Mutations at the interface of an antibody Fv with RecX

The target is the regulatory protein RecX from a Poribacteria bacterium: MVDKWIDRETAEQVIATVETEDETKVALEIAQKRAKQYKRLPTHVAKRRLHGFLARRGFGSDVVRQVLEQIF

The starting Fv, numbered sequentially along each chain, is: VH: QVQLVESGPEMRKPGESLKISCKTSGYNFNESFLAWVRQLPGKGLQWMGIIFPDIDWKRYHPSVQGHVTMSTDSSLTTAYLQWSSLKASDTGIYYCARPKGGYSPRYPLDSWGQGTLVTVSS VL: DIQLTQSPDSLAVSLGERATINCKSSQSLYYKKNGKNALAWYQHKSGQPPKLLFFWASIRASGVSDRFSGSGSGTDFTLTIDNLQAEDVALYYCQHYSYATSNFGQGTKLEIK

Predicted structure:
């Protein structure tokens, strides 16, 4: 068991990574399906609407930015 | 105001199909998450999954993945839970429930249907 | 996959006394982005749907008596019922809620001694 050996910074990075990956994965799944409704919109309009949609679902700003970069 | 009204009790034999429903009112069905939770005899509550109707986004608990199907009909503001082949171990009470506020899957369930008793026996 | 273990499985408490129910998670429920723990408590009485008592570990849901309190952080959480009354006889469950999946604890049966 190495968890007592791991310094605080490393432990925080591992916890943050797992939490961020789960949140980002869910956000991406939802965003990919929602973005299909925006196919006819100019890219900047679709990005703005998808950003608002994800933010209202409580996803963090870094997660939203990452997801938008992957879709557009 | 928010109401979730589930279909009535069901009795089936193993191997039979079943579709139960959860009729909703008092909120924006398409833009809200809806979850299914069951109570099995002697095992307490089990979270089964969650659905977002507008885009048909779904997440199942691994223990029921591949065994049940969640679906919705937005014109009827109704959620469904369906089995193609029931097992005796599916006997239990099935609840539909809505996360607080309806807009995030990370919120706890604050609105519940009255439950549907499903009995599967020879 | 986050597992929740409640203790005790059942307890009997005299009217007017304090009941204490514990919930332990296999992983921290701390959600760094809002500084809260993703844990809820429910009361489930026979013949009724479950009722939400607390969310984010310690935030009381609407209509829940101030005799109830929720506390804890990380992996260890507690539901406390002061001045126990007959209507408090029920099953009690903790639940975590993450974006991946959710689980309930196995439940705790509370009875009047």
């Amino acid at each position: 068991m190495v968890d007592k050996w791991i310094d605080r910074e490393t432990a925080e990075q591992v916890i943050a990574t797992v939490e961020t990956e789960d949140e980002t994965k869910v956000a991406l799944e939802i965003a990919q399906k929602r973005a299909k409704q925006y196919k006819r919109l100019p890219t900047h309009v679709a990005k703005r609407r998808l950003h608002g949609f994800l933010a209202r679902r409580g996803f963090g700003s870094d997660v939203v930015r990452q997801v938008l970069e992957q879709i557009f | 105001q928010v109401q979730l009204v589930e279909s009535g009790p069901e009795m089936r034999k193993p191997g039979e199909s079943l579709k139960i429903s959860c009729k909703t009112s008092g909120y924006n069905f398409n833009e809200s998450f809806l979850a299914w939770v069951r109570q099995l005899p002697g095992k307490g509550l089990q979270w089964m999954g969650i659905i977002f109707p507008d885009i048909d986004w779904k997440r199942y608990h691994p223990s029921v993945q591949g065994h049940v199907t969640m679906s919705t009909d937005s014109s009827l503001t109704t959620a469904y839970l369906q089995w193609s082949s029931l097992k005796a171990s599916d006997t239990g009470i099935y609840y539909c429930a809505r996360p607080k506020g309806g807009y995030s899957p990370r919120y706890p369930l604050d609105s519940w249907g009255q439950g549907t008793l499903v009995t599967v026996s020879s | 996959d986050i597992q929740l273990t409640q203790s005790p499985d059942s307890l009997a408490v005299s009217l007017g006394e304090r009941a204490t129910i514990n919930c332990k998670s296999s992983q921290s429920l701390y959600y760094k982005k809002n500084g809260k723990n993703a844990l809820a408590w429910y009361q489930h009485k026979s013949g009724q749907p479950p009722k939400l008592l607390f969310f984010w570990a310690s935030i009381r849901a609407s209509g829940v008596s101030d005799r109830f309190s929720g506390s804890g952080s990380g992996t260890d959480f507690t539901l406390t019922i002061d001045n126990l009354q007959a209507e408090d006889v029920a099953l009690y469950y903790c639940q975590h809620y993450s974006y991946a999946t959710s689980n309930f604890g196995q439940g705790t049966k509370l009875e009047i001694k």

All structures and binding changes come from a computational assessment of predicted interfaces, not from measurement.

The first round changes heavy-chain Glu31 to Ser, Ile55 to Gln and Ser104 to Glu, and light-chain Tyr31 to Lys. Glu31 pairs with target Arg34 and Arg57, Ile55 lies against target Ile30, Lys33 and Arg34, and Ser104 and Tyr31 hydrogen-bond to target Arg57 and Glu23, respectively. Modeling suggests a large loss of affinity, so the starting design remains the reference. The variant cannot be placed reliably, leaving the cause unresolved.

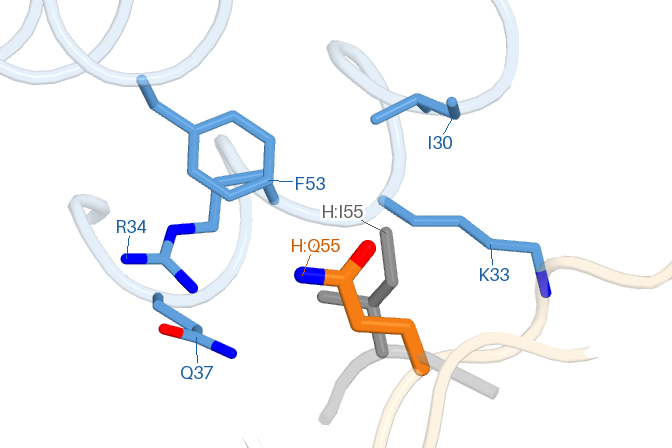
Heavy-chain Ile55 (gray) to Gln (orange), overlaid on the earlier pose, with target Ile30, Lys33 and Arg34 in blue. Dashes in these pictures mark polar contacts in a single prediction; the text goes by what most predictions agree on, which may be fewer bonds.

The second round changes heavy-chain Ile55 to Val, along with light-chain Lys33, which pairs with target Glu23, to Arg. The variant is predicted to be a better binder and becomes the reference. Val55 keeps target Lys33 and Arg34 but releases Ile30, while Arg33 bridges target Glu23 and Asp62 and rests on Gly60. Its broad guanidinium group, reaching both acids, may outweigh the bonds lost at heavy-chain Glu31 and Asp56, although neither mutation is tested alone.

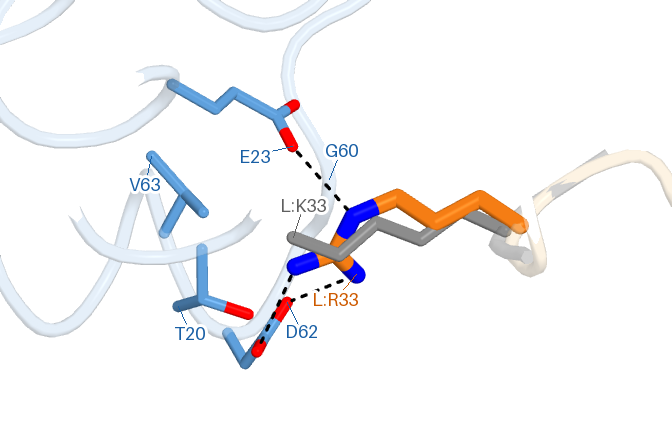
Light-chain Lys33 to Arg, with target Glu23, Gly60 and Asp62.

Next come light-chain Tyr30 to Phe, Arg33 to Val and Tyr99 to Phe. Tyr30 grazes target Glu19, and Tyr99 covers target Glu23, Val26 and Phe59. In the model this looks like an even trade, and the reference stands. Phe99 keeps the same packing, suggesting that the hydroxyl is dispensable here. Val33 retains only target Gly60; new packing by heavy-chain Phe52 and light-chain Tyr31 may offset the lost salt bridges.

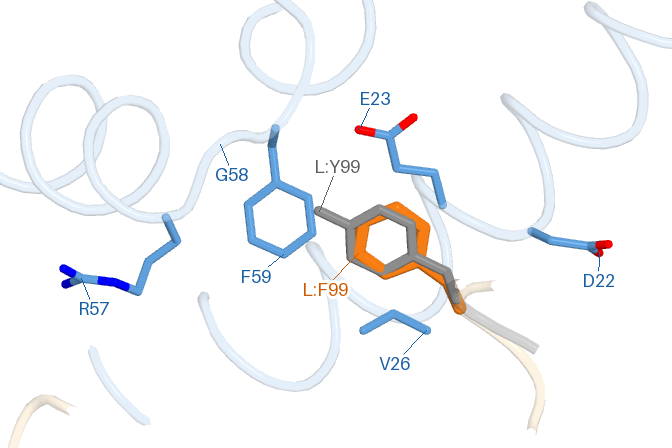
Light-chain Tyr99 to Phe, with target Glu23, Val26 and Phe59.

The fourth round combines light-chain Tyr99 to Gly with heavy-chain Phe52 to Leu, where the phenyl ring meets target Phe53 and Arg57. Variant and reference are predicted to bind about equally, and neither mutation is kept. Leu52 shifts to target Ile30, while Gly99 gives up the tyrosine's packing. New contacts, including a salt bridge from heavy-chain Asp54 to target Arg57, perhaps compensate.

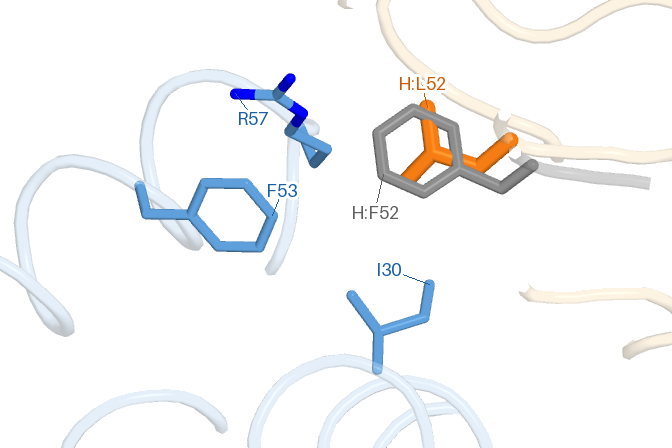
Heavy-chain Phe52 to Leu, with target Ile30, Phe53 and Arg57.

The fifth round changes heavy-chain Val55 to Phe, Trp57 to Thr and Arg59 to Leu, and light-chain Tyr99 to Asp. These residues line the target from Glu23 to Arg34, with Trp57 and Arg59 both bonding to target Glu29. Predicted binding is greatly diminished, and the variant is dropped. No dependable pose emerges, but removing two aromatic rings and putting an acid near target Glu23 are plausible costs.

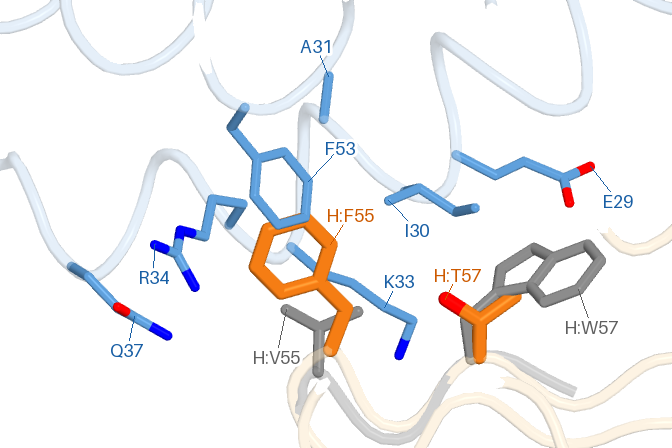
Heavy-chain Val55 to Phe and Trp57 to Thr, overlaid on the earlier pose, with target Glu29, Ile30 and Lys33.

The sixth round makes heavy-chain Phe52 to Ser and Tyr103 to Phe, and light-chain Arg33 to Asn. Tyr103 only brushes target Arg56 and Arg57, whereas Phe52 and Arg33 supply packing and salt bridges. Modeling suggests a loss of affinity, so the reference holds. Phe103 settles against target Arg57, but Ser52 and Asn33 hardly reach the target, probably because both are too short.

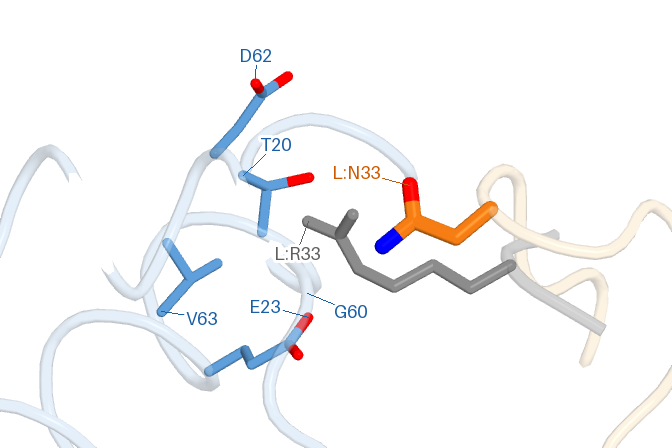
Light-chain Arg33 to Asn, with target Glu23, Gly60 and Asp62.

The seventh round changes heavy-chain Asp56 to Ile and Tyr103 to Trp, and light-chain Tyr31 to Ala, all at marginal contacts, near target Lys33, Arg57 and Glu19 respectively. The result is predicted to be a poorer binder and is set aside. Trp103 gains packing and a backbone hydrogen bond with target Arg57 while the others remain marginal, so the contacts do not explain the decline.

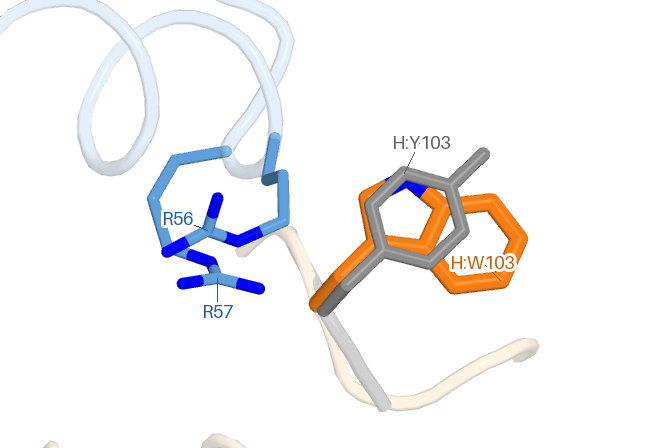
Heavy-chain Tyr103 to Trp, with target Arg56 and Arg57.

In the eighth round, light-chain Tyr31, at the edge of target Glu19 and Glu23, goes to Arg, and light-chain Ser98, which has no stable contact, goes to Gly. The computed result looks like a draw, leaving the reference unchanged. Arg31 forms a salt bridge with target Glu19, but light-chain Lys32 loses its packing against target Ala16, which may cancel the gain.

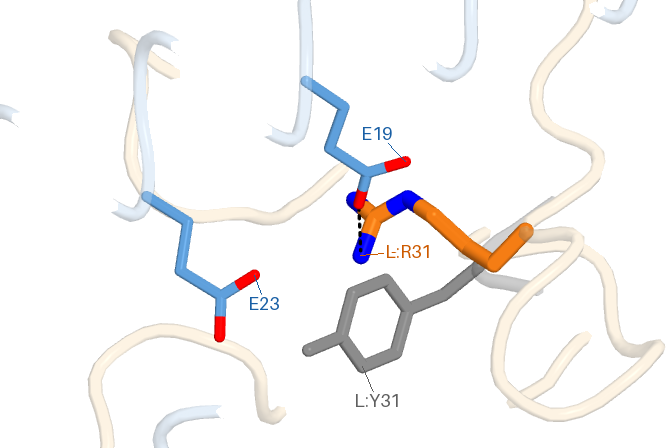
Light-chain Tyr31 to Arg, with target Glu19 and Glu23.

The ninth round changes heavy-chain Phe52 to His, Asp54 to Gly and Ser104 to Asp. Phe52 and, more loosely, Ser104 adjoin target Arg57, and Asp54 pairs with target Arg34. Against the reference, the variant is expected to bind more weakly and is discarded. It adopts a different pose, with His52 near target Ala11 and Asp104 against target Val14. Losing hydrophobic packing and a salt bridge together may unseat the original arrangement.

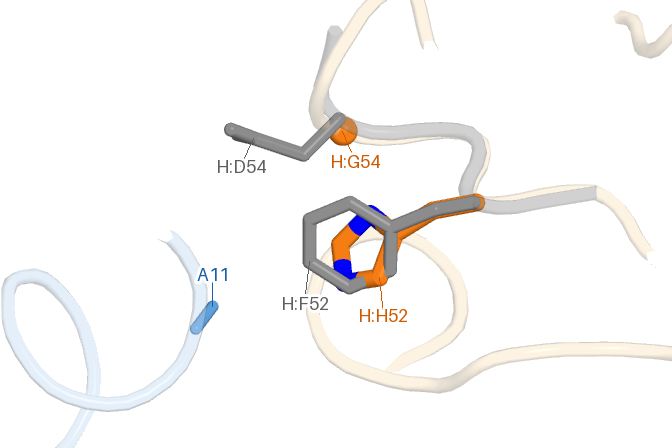
Heavy-chain Phe52 to His and Asp54 to Gly, with the old binder overlaid on the new pose and target Ala11 drawn.

The tenth round repeats heavy-chain Phe52 to Leu, now with light-chain Lys32 to Ser and Ala100 to Leu. Lys32 rests on target Ala16, and Ala100 just reaches target Asp22. Predicted binding is enhanced, and all three mutations enter the reference. Leu52 meets target Ile30, Leu100 packs against target Asp22, and light-chain Tyr99 gains a hydrogen bond to target Glu23. Since Leu52 earlier accompanied no gain, the added bulk of Leu100 is a plausible contributor, though it is not isolated.

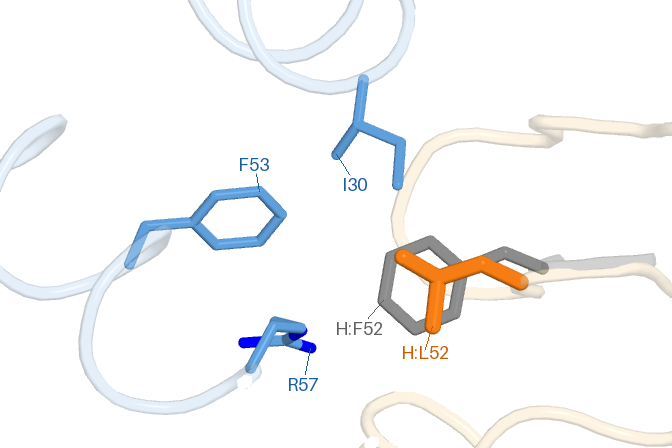
Heavy-chain Phe52 to Leu, beside target Ile30, Phe53 and Arg57.

The eleventh round changes heavy-chain Tyr103 to Lys, and light-chain Tyr31 to Asn, Ser32 to Phe and Arg33 to Asn. Tyr31 lies on target Glu19, Arg33 bridges target Glu23 and Asp62, and the others touch lightly. Modeling suggests a large loss of affinity, and the reference stays. Phe32 gains target Glu12, Ile15 and Ala16, but both asparagines barely engage, and heavy-chain Arg106 loses its salt bridge to target Glu19. Lost charge pairing probably contributes, as may placing Lys103 near the target's arginines.

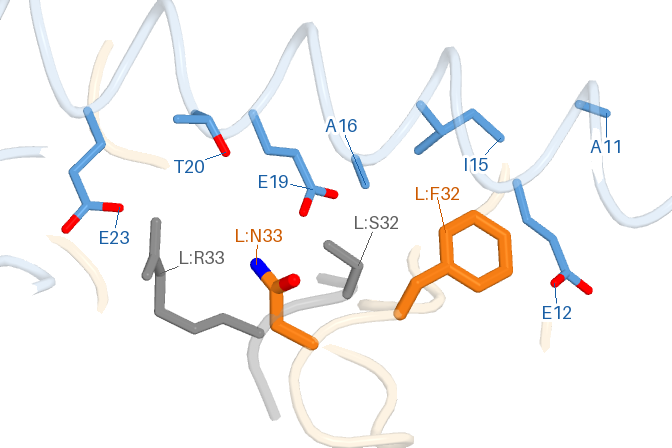
Light-chain Arg33 to Asn and Ser32 to Phe, with target Ile15, Ala16, Glu19 and Glu23.

The twelfth round makes heavy-chain Asp54 to Glu and Asp56 to Asn, and light-chain Ser28 to His and Tyr30 to Leu. Only Asp54 is firmly engaged, with target Arg34 and Arg57. This is predicted to be a poorer binder and is not retained. Glu54 preserves both bridges and His28 gains target Ile15. The cost may be indirect, as heavy-chain Arg106 and light-chain Tyr31 and Tyr99 lose interactions with target Glu19 or Glu23.

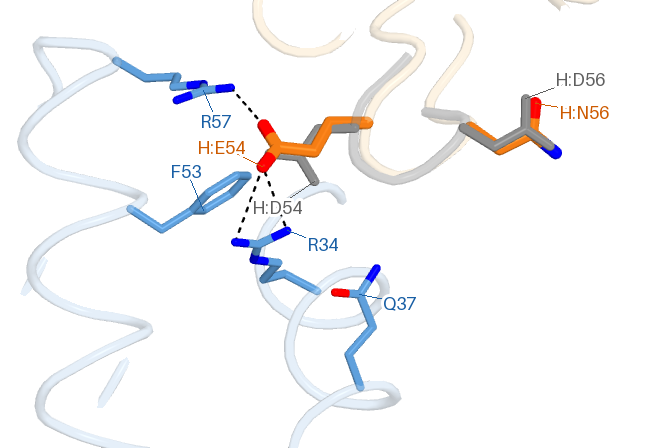
Heavy-chain Asp54 to Glu and Asp56 to Asn, with target Arg34, Phe53 and Arg57.

The thirteenth round changes heavy-chain Tyr103 to Leu and Arg106 to Leu, and light-chain Asn34 to Phe and Ile59 to Thr. Tyr103 skims target Arg57, Arg106 pairs with target Glu19, and the light-chain residues make no lasting contact. In the model this looks like an improvement, and it becomes the reference. Leu103 packs against target Arg57, and light-chain Ser32 now hydrogen-bonds to target Glu19 through backbone and side chain. These gains may outweigh the lost salt bridges to target Glu19 and Asp62, although Phe103 and Trp103 packed similarly in variants that fared worse.

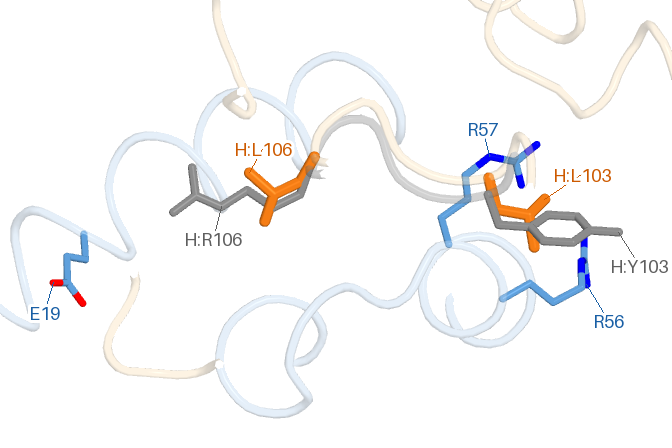
Heavy-chain Tyr103 to Leu and Arg106 to Leu, with target Glu19, Arg56 and Arg57.

The fourteenth round changes heavy-chain Arg59 to Gly, and light-chain Tyr30 to Leu, Ser32 to Thr and Arg33 to Ser. Arg59 pairs with target Glu29, though close to the like charge of target Lys25, and Arg33 pairs with target Glu23. Compared with the reference, the variant is predicted to bind more weakly and is dropped. Thr32 preserves the bonds to target Glu19, so the missing arginine salt bridges are the likelier cause.

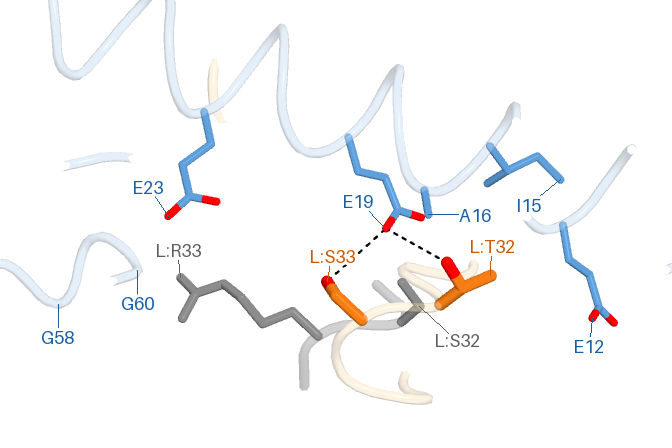
Light-chain Ser32 to Thr and Arg33 to Ser, with target Glu19, Glu23 and Gly58.

The fifteenth round makes heavy-chain Asp56 to Tyr, Trp57 to Arg and Leu103 to Glu, and light-chain Tyr99 to Thr. Trp57 spans target Val26, Glu29, Ile30 and Lys33, and Tyr99 spans target Asp22, Glu23, Val26 and Phe59. Computed binding is sharply diminished, and the reference is kept. No trustworthy pose is available, but the same two aromatics were removed in the fifth round, which suggests that their combined surface matters.

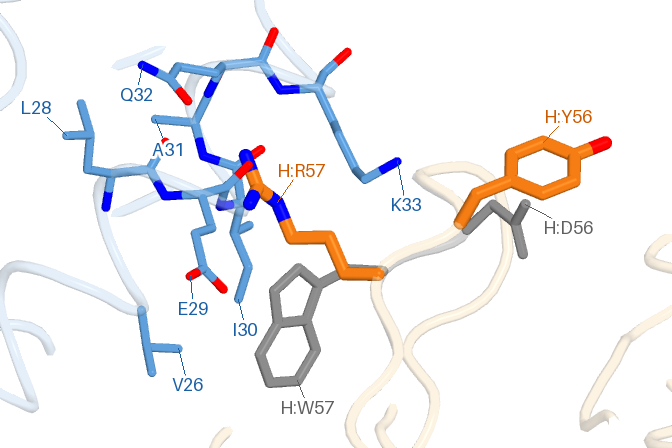
Heavy-chain Trp57 to Arg and Asp56 to Tyr, overlaid on the earlier pose, with target Val26, Glu29, Ile30 and Lys33.

The sixteenth round changes heavy-chain Lys58 to Ile, and light-chain Tyr30 to Phe and Thr101 to Ser. Only Tyr30 reaches the target, faintly, at Glu19. Modeling suggests that affinity is retained, and the reference is unchanged. Heavy-chain Leu103 adds a backbone hydrogen bond to target Arg57, but the mutated residues stay peripheral, which probably explains the tolerance.

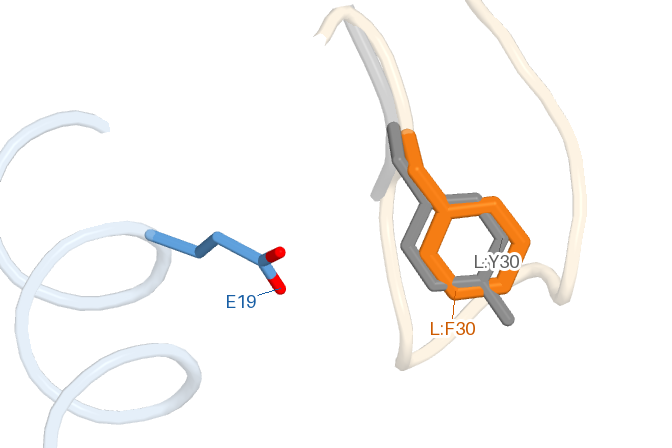
Light-chain Tyr30 to Phe, with target Glu19.

The best design is therefore that of the thirteenth round, predicted to bind far better than the start through a confidently modeled interface. It carries heavy-chain Leu52, Val55, Leu103 and Leu106, and light-chain Ser32, Arg33, Phe34, Thr59 and Leu100.

Its sequence is: VH: QVQLVESGPEMRKPGESLKISCKTSGYNFNESFLAWVRQLPGKGLQWMGIILPDVDWKRYHPSVQGHVTMSTDSSLTTAYLQWSSLKASDTGIYYCARPKGGLSPLYPLDSWGQGTLVTVSS VL: DIQLTQSPDSLAVSLGERATINCKSSQSLYYSRFGKNALAWYQHKSGQPPKLLFFWASTRASGVSDRFSGSGSGTDFTLTIDNLQAEDVALYYCQHYSYLTSNFGQGTKLEIK

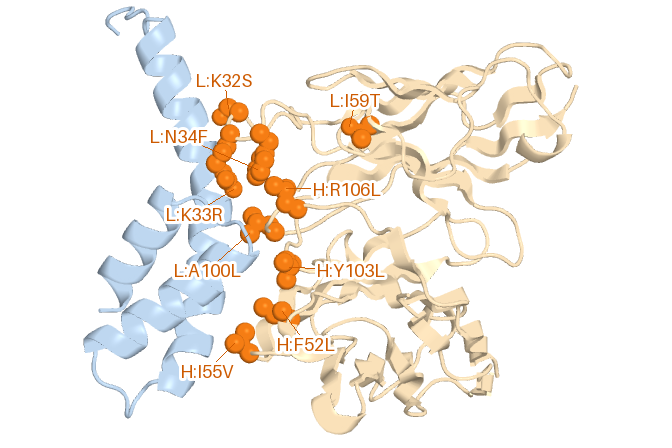
The final complex, with the target pale blue, the binder pale orange and the side chains that differ from the start as orange spheres.

The predictions favor a hydrophobic center flanked by complementary charges. Heavy-chain Trp57 and light-chain Tyr99 provide aromatic surface around target Val26, while heavy-chain Phe33 and Leu52 cover target Ile30. Aliphatic side chains suit heavy-chain positions 55 and 103 and light-chain position 100, where they lie against charged target residues. On the flanks, the preferred arrangement is an acid at heavy-chain 54 for target Arg34, arginines at heavy-chain 59 and light-chain 33 for target Glu29 and Glu23, and a small hydroxyl side chain at light-chain 32 for target Glu19.

The predictions disfavor removing both central aromatics, placing polar residues at heavy-chain 52, or shortening light-chain 33 to Asn or Ser, although Val is tolerated there in one combination, as is Gly at light-chain 99. Because every round combines mutations, these preferences remain inferences about positions acting together.